# Editing a nanobody against NEDD8

An exposed isoleucine marks the centre of a hydrophobic patch on the β-sheet of NEDD8, a ubiquitin-like protein. This run edited a nanobody modelled across that patch and the nearby C-terminal tail.

Target: MLIKVKTLTGKEIELDIESGDKVERIKEKVEEKEGIPPAQQRLIFAGKQMNEDKTAADYKVVGGSVLHLVLALRGGC

Starting nanobody: QVQLVETGGGLVQAGGSLRLSCAASGNIFHIEEMGWYRQAPGKQRELVAAIDDGGYTKYADSVQGRFTISRDNAKNAVYLQMNSLTPEDTAVYFCNALYQTSGDKDDLGLYWGQGTQVTVSS

Computed backbone of the complex, before any changes:
């Protein structure tokens, strides 16, 4: 299913994911496209910060969903 | 319901200074991060400065040494002191905040203000 990841600067990243994919895997796909290490990524959907050990289905992510990407301010500290 | 209100924008001559303020109001449990972004006509929005709940700050290279971000946790407010302004700083400046909406740290919202215009004339 196709989803979008939107940054604070308004950049949109399109990802093809499975509902069973862990959030950790989603962060890896963002890294593949943008070079941002998963440890620096915070994904927010529907008022929840997404936990890496849970799946897209656990957060009810569907095709056309928009996830918000916030980068850790402290650069991986 | 949460709101962010920006103030302090306006018209200033090159070399001048402005101080932007952003206050958050509403049902807020804790603010993790506040920041300032700007968007000039025809350009993508860019980070200007951000500050977290531990006082760590980040600045865009183009404003480093000229702009200072600060935070008043008691007022849920963030400030941007802008010195040595140039016409290239002309933009709409947006405040944002990353908030906990409850005692569960995973209950997290991202909110934007409406923006305040800053115009720097030569």
């Amino acid at each position: 299913m196709l989803i979008k990841v939107k940054t604070l600067t308004g950049k949109e990243i399109e990802l093809d994911i499975e509902s069973g994919d862990k959030v950790e895997r989603i962060k890896e796909k963002v890294e593949e496209k943008e070079g941002i290490p998963p440890a620096q990524q915070r994904l927010i959907f529907a008022g929840k910060q997404m936990n890496e050990d849970k799946t897209a289905a656990d957060y009810k992510v569907v095709g056309g969903s928009v996830l918000h990407l916030v980068l850790a301010l402290r650069g991986g500290c | 319901q949460v709101q962010l209100v920006e103030t302090g924008g306006g018209l200033v001559q090159a070399g001048g200074s402005l101080r932007l303020s952003c206050a958050a109001s509403g049902n807020i449990f804790h603010i993790e991060e506040m920041g300032w972004y700007r968007q000039a006509p025809g350009k993508q929005r860019e980070l200007v400065a951000a500050i977290d709940d531990g006082g760590y700050t980040k600045y865009a290279d183009s404003v480093q040494g000229r702009f200072t971000i600060s935070r008043d946790n008691a007022k849920n407010a963030v400030y941007l002191q802008m010195n040595s302004l140039t016409p290239e700083d002309t933009a709409v400046y947006f405040c944002n905040a990353l908030y906990q909406t409850s005692g569960d740290k995973d209950d997290l919202g991202l909110y934007w203000g409406q923006g305040t215009q800053v115009t720097v004339s030569s």

All structures and effects on binding were computed predictions, not measurements. Numbering runs sequentially along each chain, without an antibody scheme.

Initially, the nanobody's framework covered target Leu8 and Thr9, CDR1 reached Arg42, CDR2 met the tail at Leu73 and Arg74, and CDR3 crossed Ile44 and Gly47 to Gln49. Every edit was to the nanobody, and "the parent" means the best design at that point.

## Tyr56 to Trp, Asp106 to Leu

Tyr56 in CDR2 lay against target Leu73 and Arg74, while Asp106 in CDR3 shared a backbone hydrogen bond with target Gln49. The variant gave a predicted affinity loss. Trp56 kept only Arg74, and Leu106 retained the bond while leaning on Gln49. Neither edit could be blamed alone.

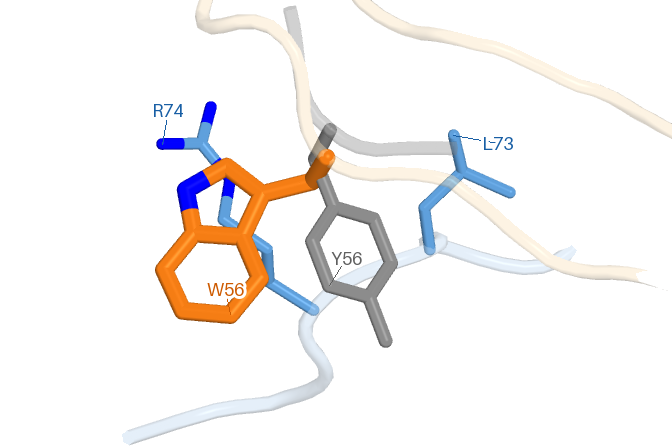
Tyr56 to Trp, with the old side chain gray, the new one orange, and target Leu73 and Arg74 blue. Dashes in these pictures mark polar contacts in a single prediction; a bond that most other predictions lack is treated as absent in the text.

## Tyr56 to Trp, Gly109 to Ala, Leu110 to Ile

The tail-facing Tyr56 edit returned alongside CDR3 edits at Gly109, which had no stable contact, and Leu110, which touched target Leu8. There was reason to expect stronger binding, and all three edits were carried forward. Ile110 reached target Ile44 and His68 as well as Leu8, so its branched shape may have suited the patch better, though it was not tested alone.

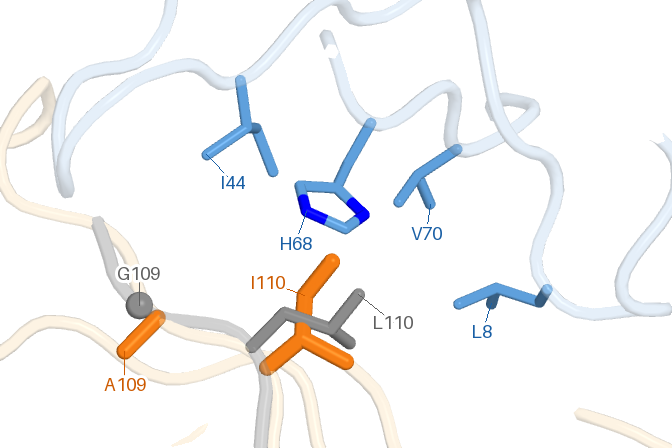
Leu110 to Ile and Gly109 to Ala, with target Leu8, Ile44, His68 and Val70.

## Ala50 to Ile, Ile51 to Trp

In CDR2, Ala50 sat against target Leu73, which Ile51 only grazed. Predicted binding was judged worse than the parent's. Both replacements kept those contacts, but binder Glu33 lost Leu73, suggesting that added bulk shifted the tail.

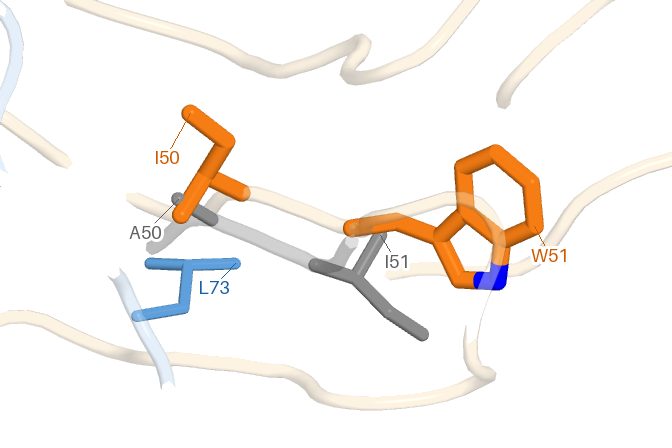
Ala50 to Ile and Ile51 to Trp, beside target Leu73.

## Lys105 to Arg, Asp106 to Trp

In CDR3, Lys105 brushed target Gln49 and Asp106 bonded to its backbone. Predicted affinity came out about level, so the parent stayed. Trp106 spread over target Gln49, Met50 and Asn51, and binder Leu98 reached target Val70, but the extra contact brought no evident benefit.

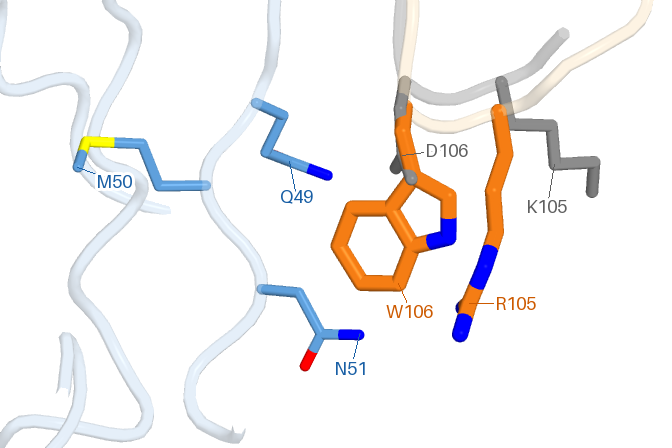
Asp106 to Trp and Lys105 to Arg, with target Gln49, Met50 and Asn51.

## Ile51 to Phe, Asn96 to Pro, Asp104 to Asn

These residues made only glancing contact with target Leu73, Leu8 and Lys48, respectively. The edits were expected to weaken binding greatly. Binder Gln44 lost its hydrogen bond to the target Thr9 backbone, although Glu33 gained a salt bridge to target Arg42. Proline, lacking a backbone NH, may have distorted the base of CDR3.

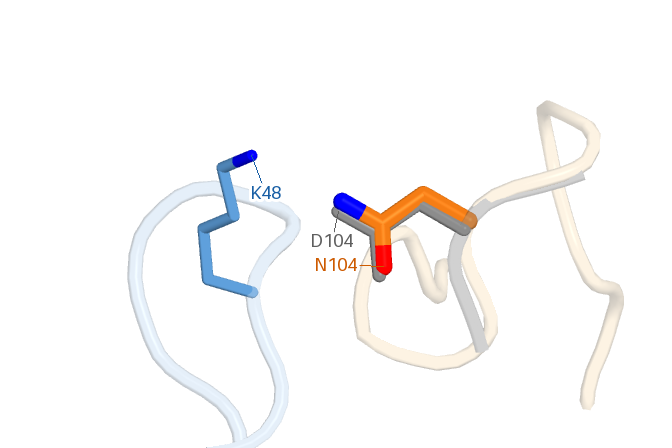
Asp104 to Asn, near target Lys48.

## Asp52 to Thr, Lys105 to Ile

Asp52 in CDR2 rested on target Leu73, and Lys105 skimmed target Gln49. Against the parent, modelled binding was worse. The contacts were essentially unchanged and offered no explanation.

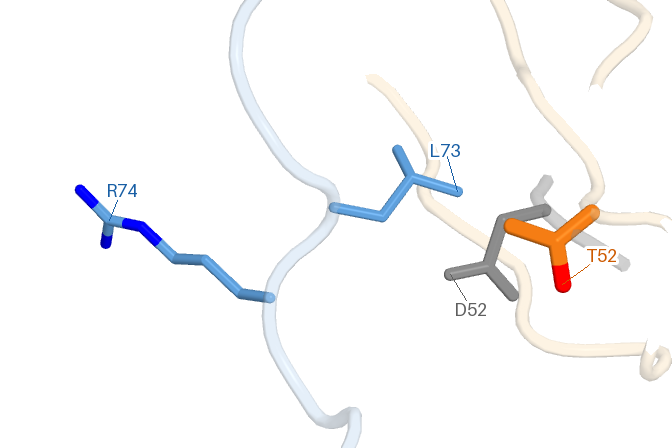
Asp52 to Thr, with target Leu73 and Arg74.

## Asp106 to Glu, Asp107 to Arg

Asp106 bonded to the target Gln49 backbone, and Asp107 formed a salt bridge with target Lys48. Predicted affinity fell. Glu106 preserved the backbone bond, but Arg107 put a positive charge beside Lys48, making repulsion the likely cost.

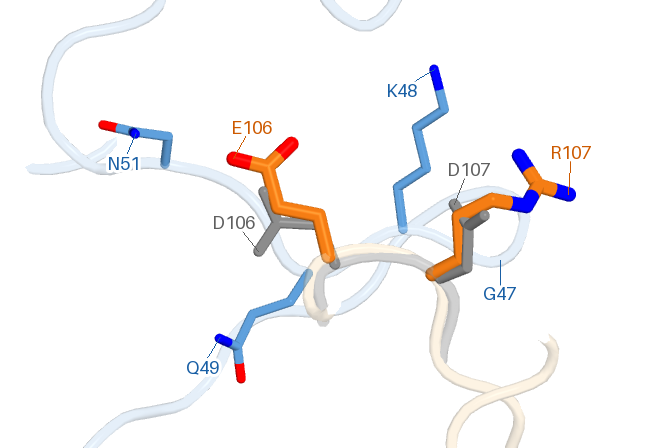
Asp106 to Glu and Asp107 to Arg, around target Lys48 and Gln49.

## Glu33 to Ile, Lys58 to Arg

Glu33 in CDR1 and Lys58 in CDR2 both touched target Leu73. The models pointed to stronger binding, and both edits joined the parent. Ile33 gave Leu73 a nonpolar neighbour, while Arg58 added a hydrogen bond to the target Ala72 backbone. Binder Trp56 also gained Leu73, though Ile110 lost target Ile44. A better hold on the tail, through either edit or both, was the plausible reason.

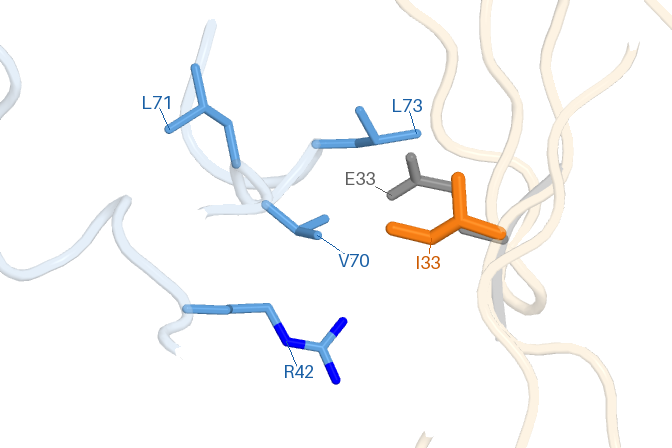
Glu33 to Ile, with target Arg42, Val70, Leu71 and Leu73.

## Asp52 to Trp, Leu108 to His

Asp52 adjoined target Leu73. Leu108 in CDR3 nestled against target Ile44 and Gln49, its backbone hydrogen-bonded to that of Gly47. Predicted binding was judged far worse than the parent's. The nanobody could not be placed reliably, so crowding at the tail and polarity over Ile44 remained conjectures.

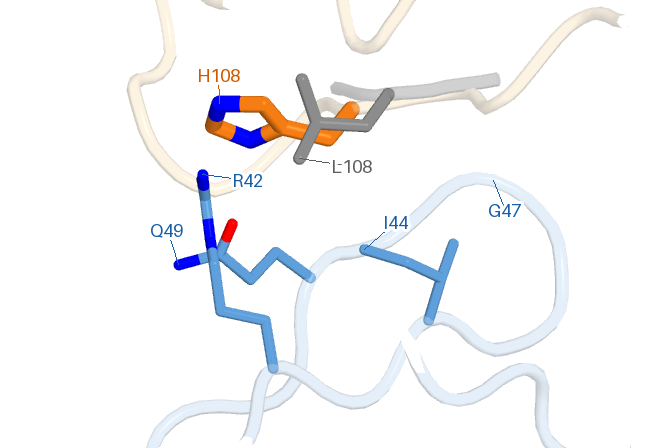
Leu108 to His, with target Arg42, Ile44, Gly47 and Gln49.

## Ala50 to Tyr, Arg58 to Lys

Both residues touched target Leu73, and Arg58 also bonded to target Ala72. The result was a large predicted affinity loss. Tyr50 met Leu73, but Lys58 lacked the bond and scarcely reached that leucine, which binder Ile33 also lost. The ring may have displaced the tail just as the reversion loosened it.

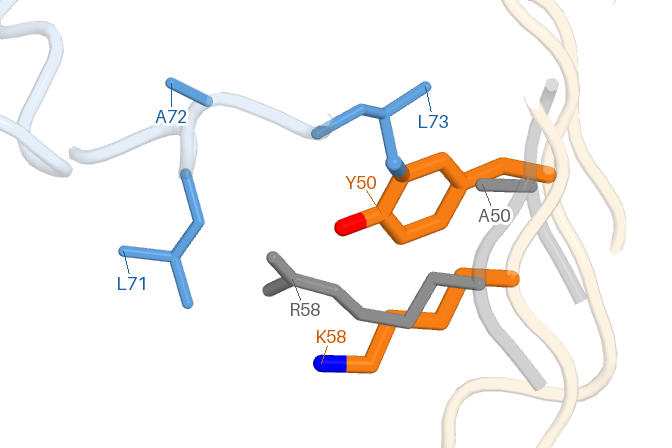
Arg58 to Lys and Ala50 to Tyr, along target Leu71, Ala72 and Leu73.

## Arg58 to Glu, Asp107 to Gly

Arg58 held target Ala72 and Leu73, while Asp107 lay along target Lys48 and paired with its charge. There was reason to expect much weaker binding. Glu58 still touched Leu73 but lost the Ala72 bond, and Gly107 gave up Lys48 entirely. Loosening both ends of the interface probably compounded the damage.

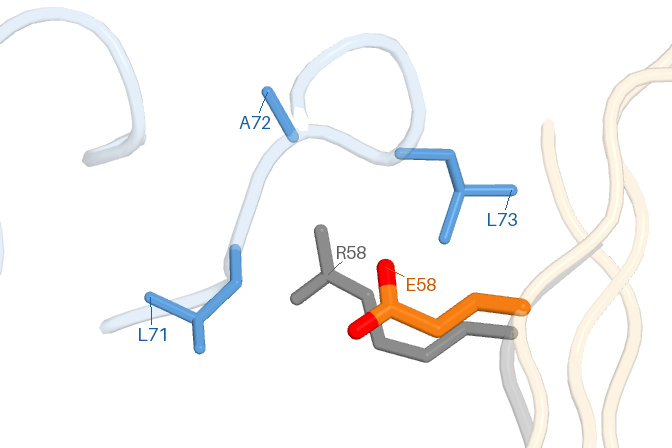
Arg58 to Glu, with target Leu71, Ala72 and Leu73.

## Ile51 to Phe, Asp107 to Tyr

Ile51 lay at the fringe of target Leu73, and Asp107 was salt-bridged to target Lys48. Computed binding was judged about equivalent, and the parent was retained. Tyr107 lay against Lys48 without the bridge, while binder Gln44 and Arg58 gained hydrogen bonds and other contacts lapsed. The salt bridge seemed replaceable, perhaps because the ring could cover the lysine's aliphatic stem.

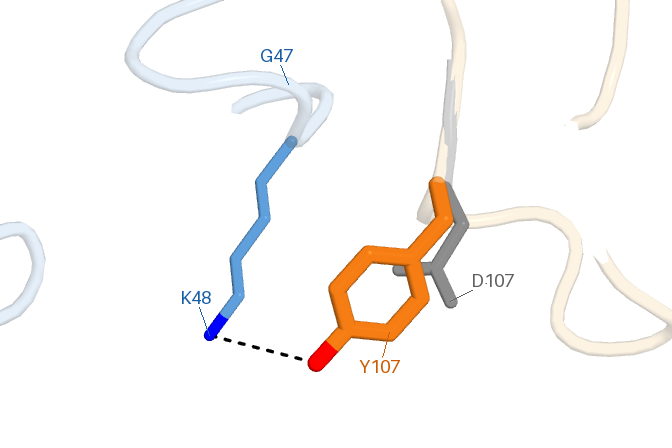
Asp107 to Tyr, beside target Gly47 and Lys48.

## Ala50 to Phe, Asp106 to His, Leu108 to Gln

Ala50 met target Leu73, Asp106 hydrogen-bonded to target Gln49, and Leu108 covered target Ile44. Predicted affinity dropped sharply. No dependable arrangement of the complex emerged, though bulk beside the tail and an amide on the hydrophobic patch were both plausible liabilities.

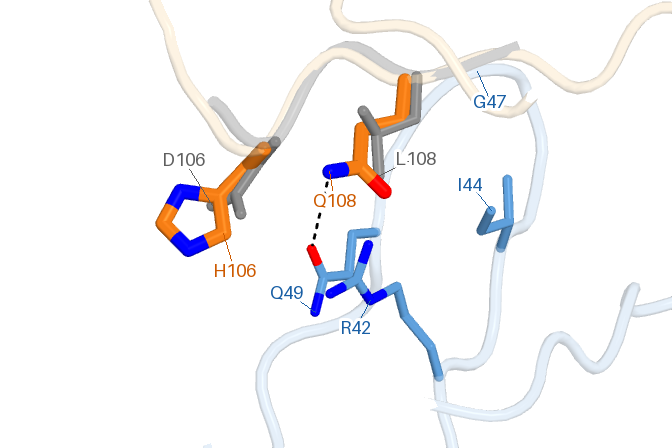
Leu108 to Gln and Asp106 to His, near target Ile44 and Gln49.

## Arg58 to Tyr, Leu108 to Phe

Arg58 engaged target Ala72 and Leu73, and Leu108 sat on target Ile44 and Gln49. Binding was expected to be far weaker. The model was too uncertain to assign contacts. Hydrophobicity alone may not have sufficed at 108, but losing the arginine could also have been responsible.

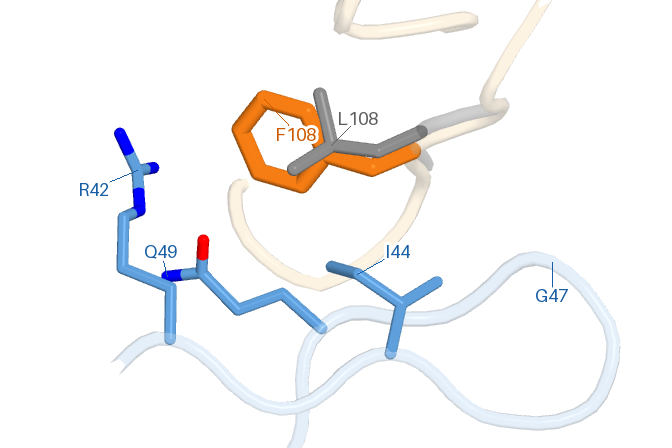
Leu108 to Phe, with target Arg42, Ile44, Gly47 and Gln49.

## Gly54 to Glu, Tyr99 to Phe

Neither Gly54 in CDR2 nor Tyr99 in CDR3 touched the target consistently. Predicted binding was judged better than the parent's, and both edits were kept. Glu54 just reached target Arg74, while Phe99 still had no regular partner. Charge attraction may have helped, but such thin contact explained little.

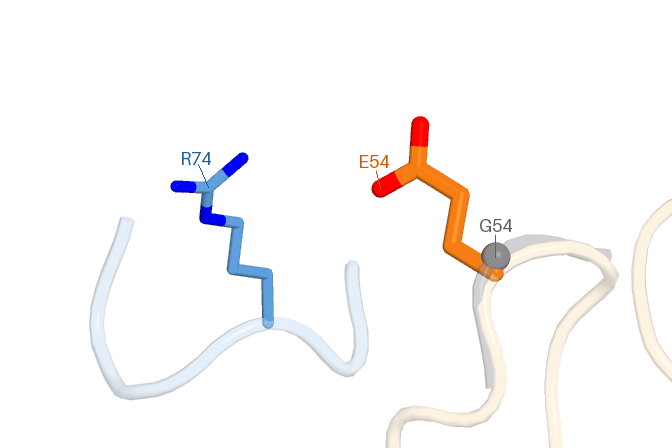
Gly54 to Glu, near target Arg74.

## Glu32 to Lys, Asp52 to Tyr

Glu32 in CDR1 formed a salt bridge with target Arg42, and Asp52 bordered target Leu73. The variant showed a steep loss in predicted affinity. Its placement was unreliable, but lysine would probably repel Arg42, and tyrosine might crowd the tail.

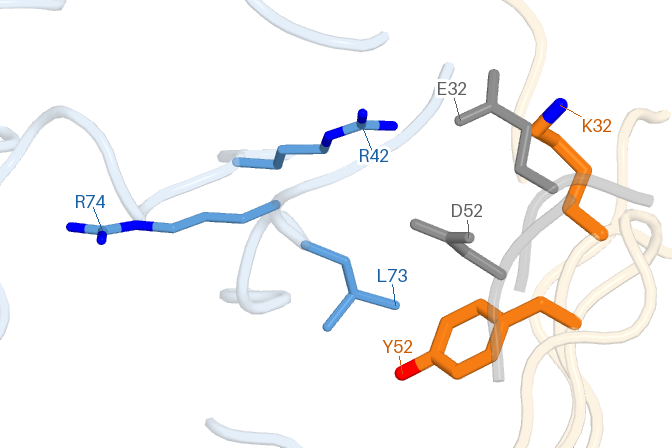
Asp52 to Tyr and Glu32 to Lys, with target Arg42, Leu73 and Arg74.

## Asp52 to Leu, Leu108 to Asn, Ile110 to Met

Asp52 touched target Leu73, Leu108 covered target Ile44, and Ile110 contacted target Leu8, His68 and Val70. There was reason to expect much weaker binding. No trustworthy model of the complex resulted. Reshaping both aliphatic side chains over the patch was a likely cause, inseparable from the loss of Asp52.

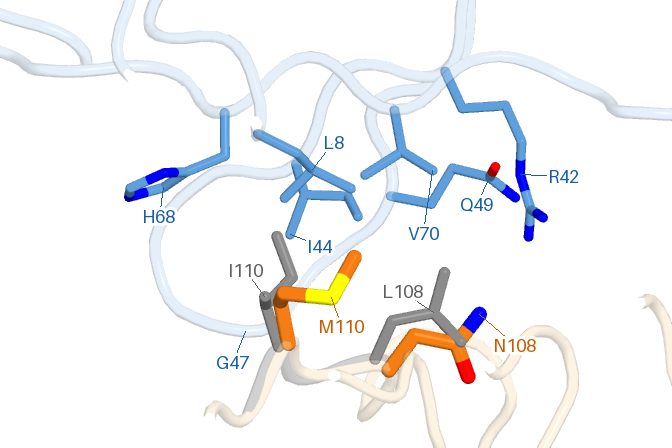
Ile110 to Met and Leu108 to Asn, laid onto the parent's pose, with target Leu8, Ile44, His68 and Val70.

## The best design and what the predictions favored

The best design was the variant that added Gly54 to Glu and Tyr99 to Phe: QVQLVETGGGLVQAGGSLRLSCAASGNIFHIEIMGWYRQAPGKQRELVAAIDDEGWTRYADSVQGRFTISRDNAKNAVYLQMNSLTPEDTAVYFCNALFQTSGDKDDLAIYWGQGTQVTVSS

It also carried Glu33 to Ile, Tyr56 to Trp, Lys58 to Arg, Gly109 to Ala and Leu110 to Ile. Its predicted binding was far better than the starting nanobody's, and its interface was modelled with confidence.

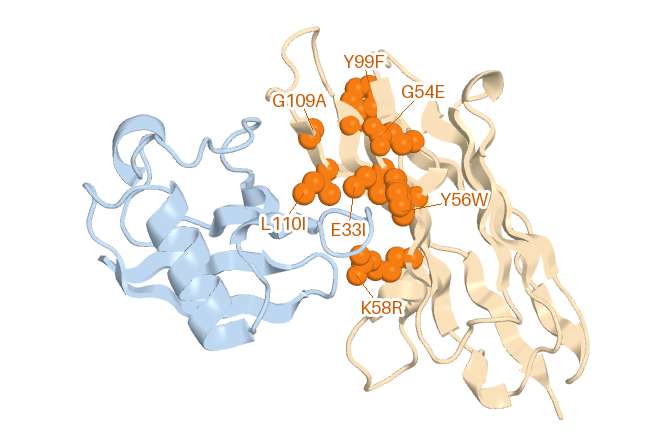
The final complex, with NEDD8 pale blue, the nanobody pale orange and the changed side chains as orange spheres.

Over the hydrophobic patch, the predictions favored aliphatic side chains: binder Leu108 on target Ile44, and Ile110 on target Leu8, His68 and Val70. Framework Tyr37, Arg45 and Trp112 completed the cover of the target's Leu8 loop, and the backbone at binder 106 and 108 paired with target Gln49 and Gly47.

Around target Leu73, they favored binder Ile33, a small Ala50, Asp52 and Trp56. Binder Arg58 arrived with a predicted gain, although its contacts were not steady features of the final model. Acidic groups suited the target's basic rim, with binder Glu32 facing Arg42, Asp107 facing Lys48 and, tentatively, Glu54 near Arg74. Tyrosine also appeared acceptable at 107.

The predictions argued against bulk at binder 50, replacing Asp52 or Leu108, proline at 96, glycine at 107, and positive charge opposite target Arg42 or Lys48. Because edits always came in groups, each preference remained an inference.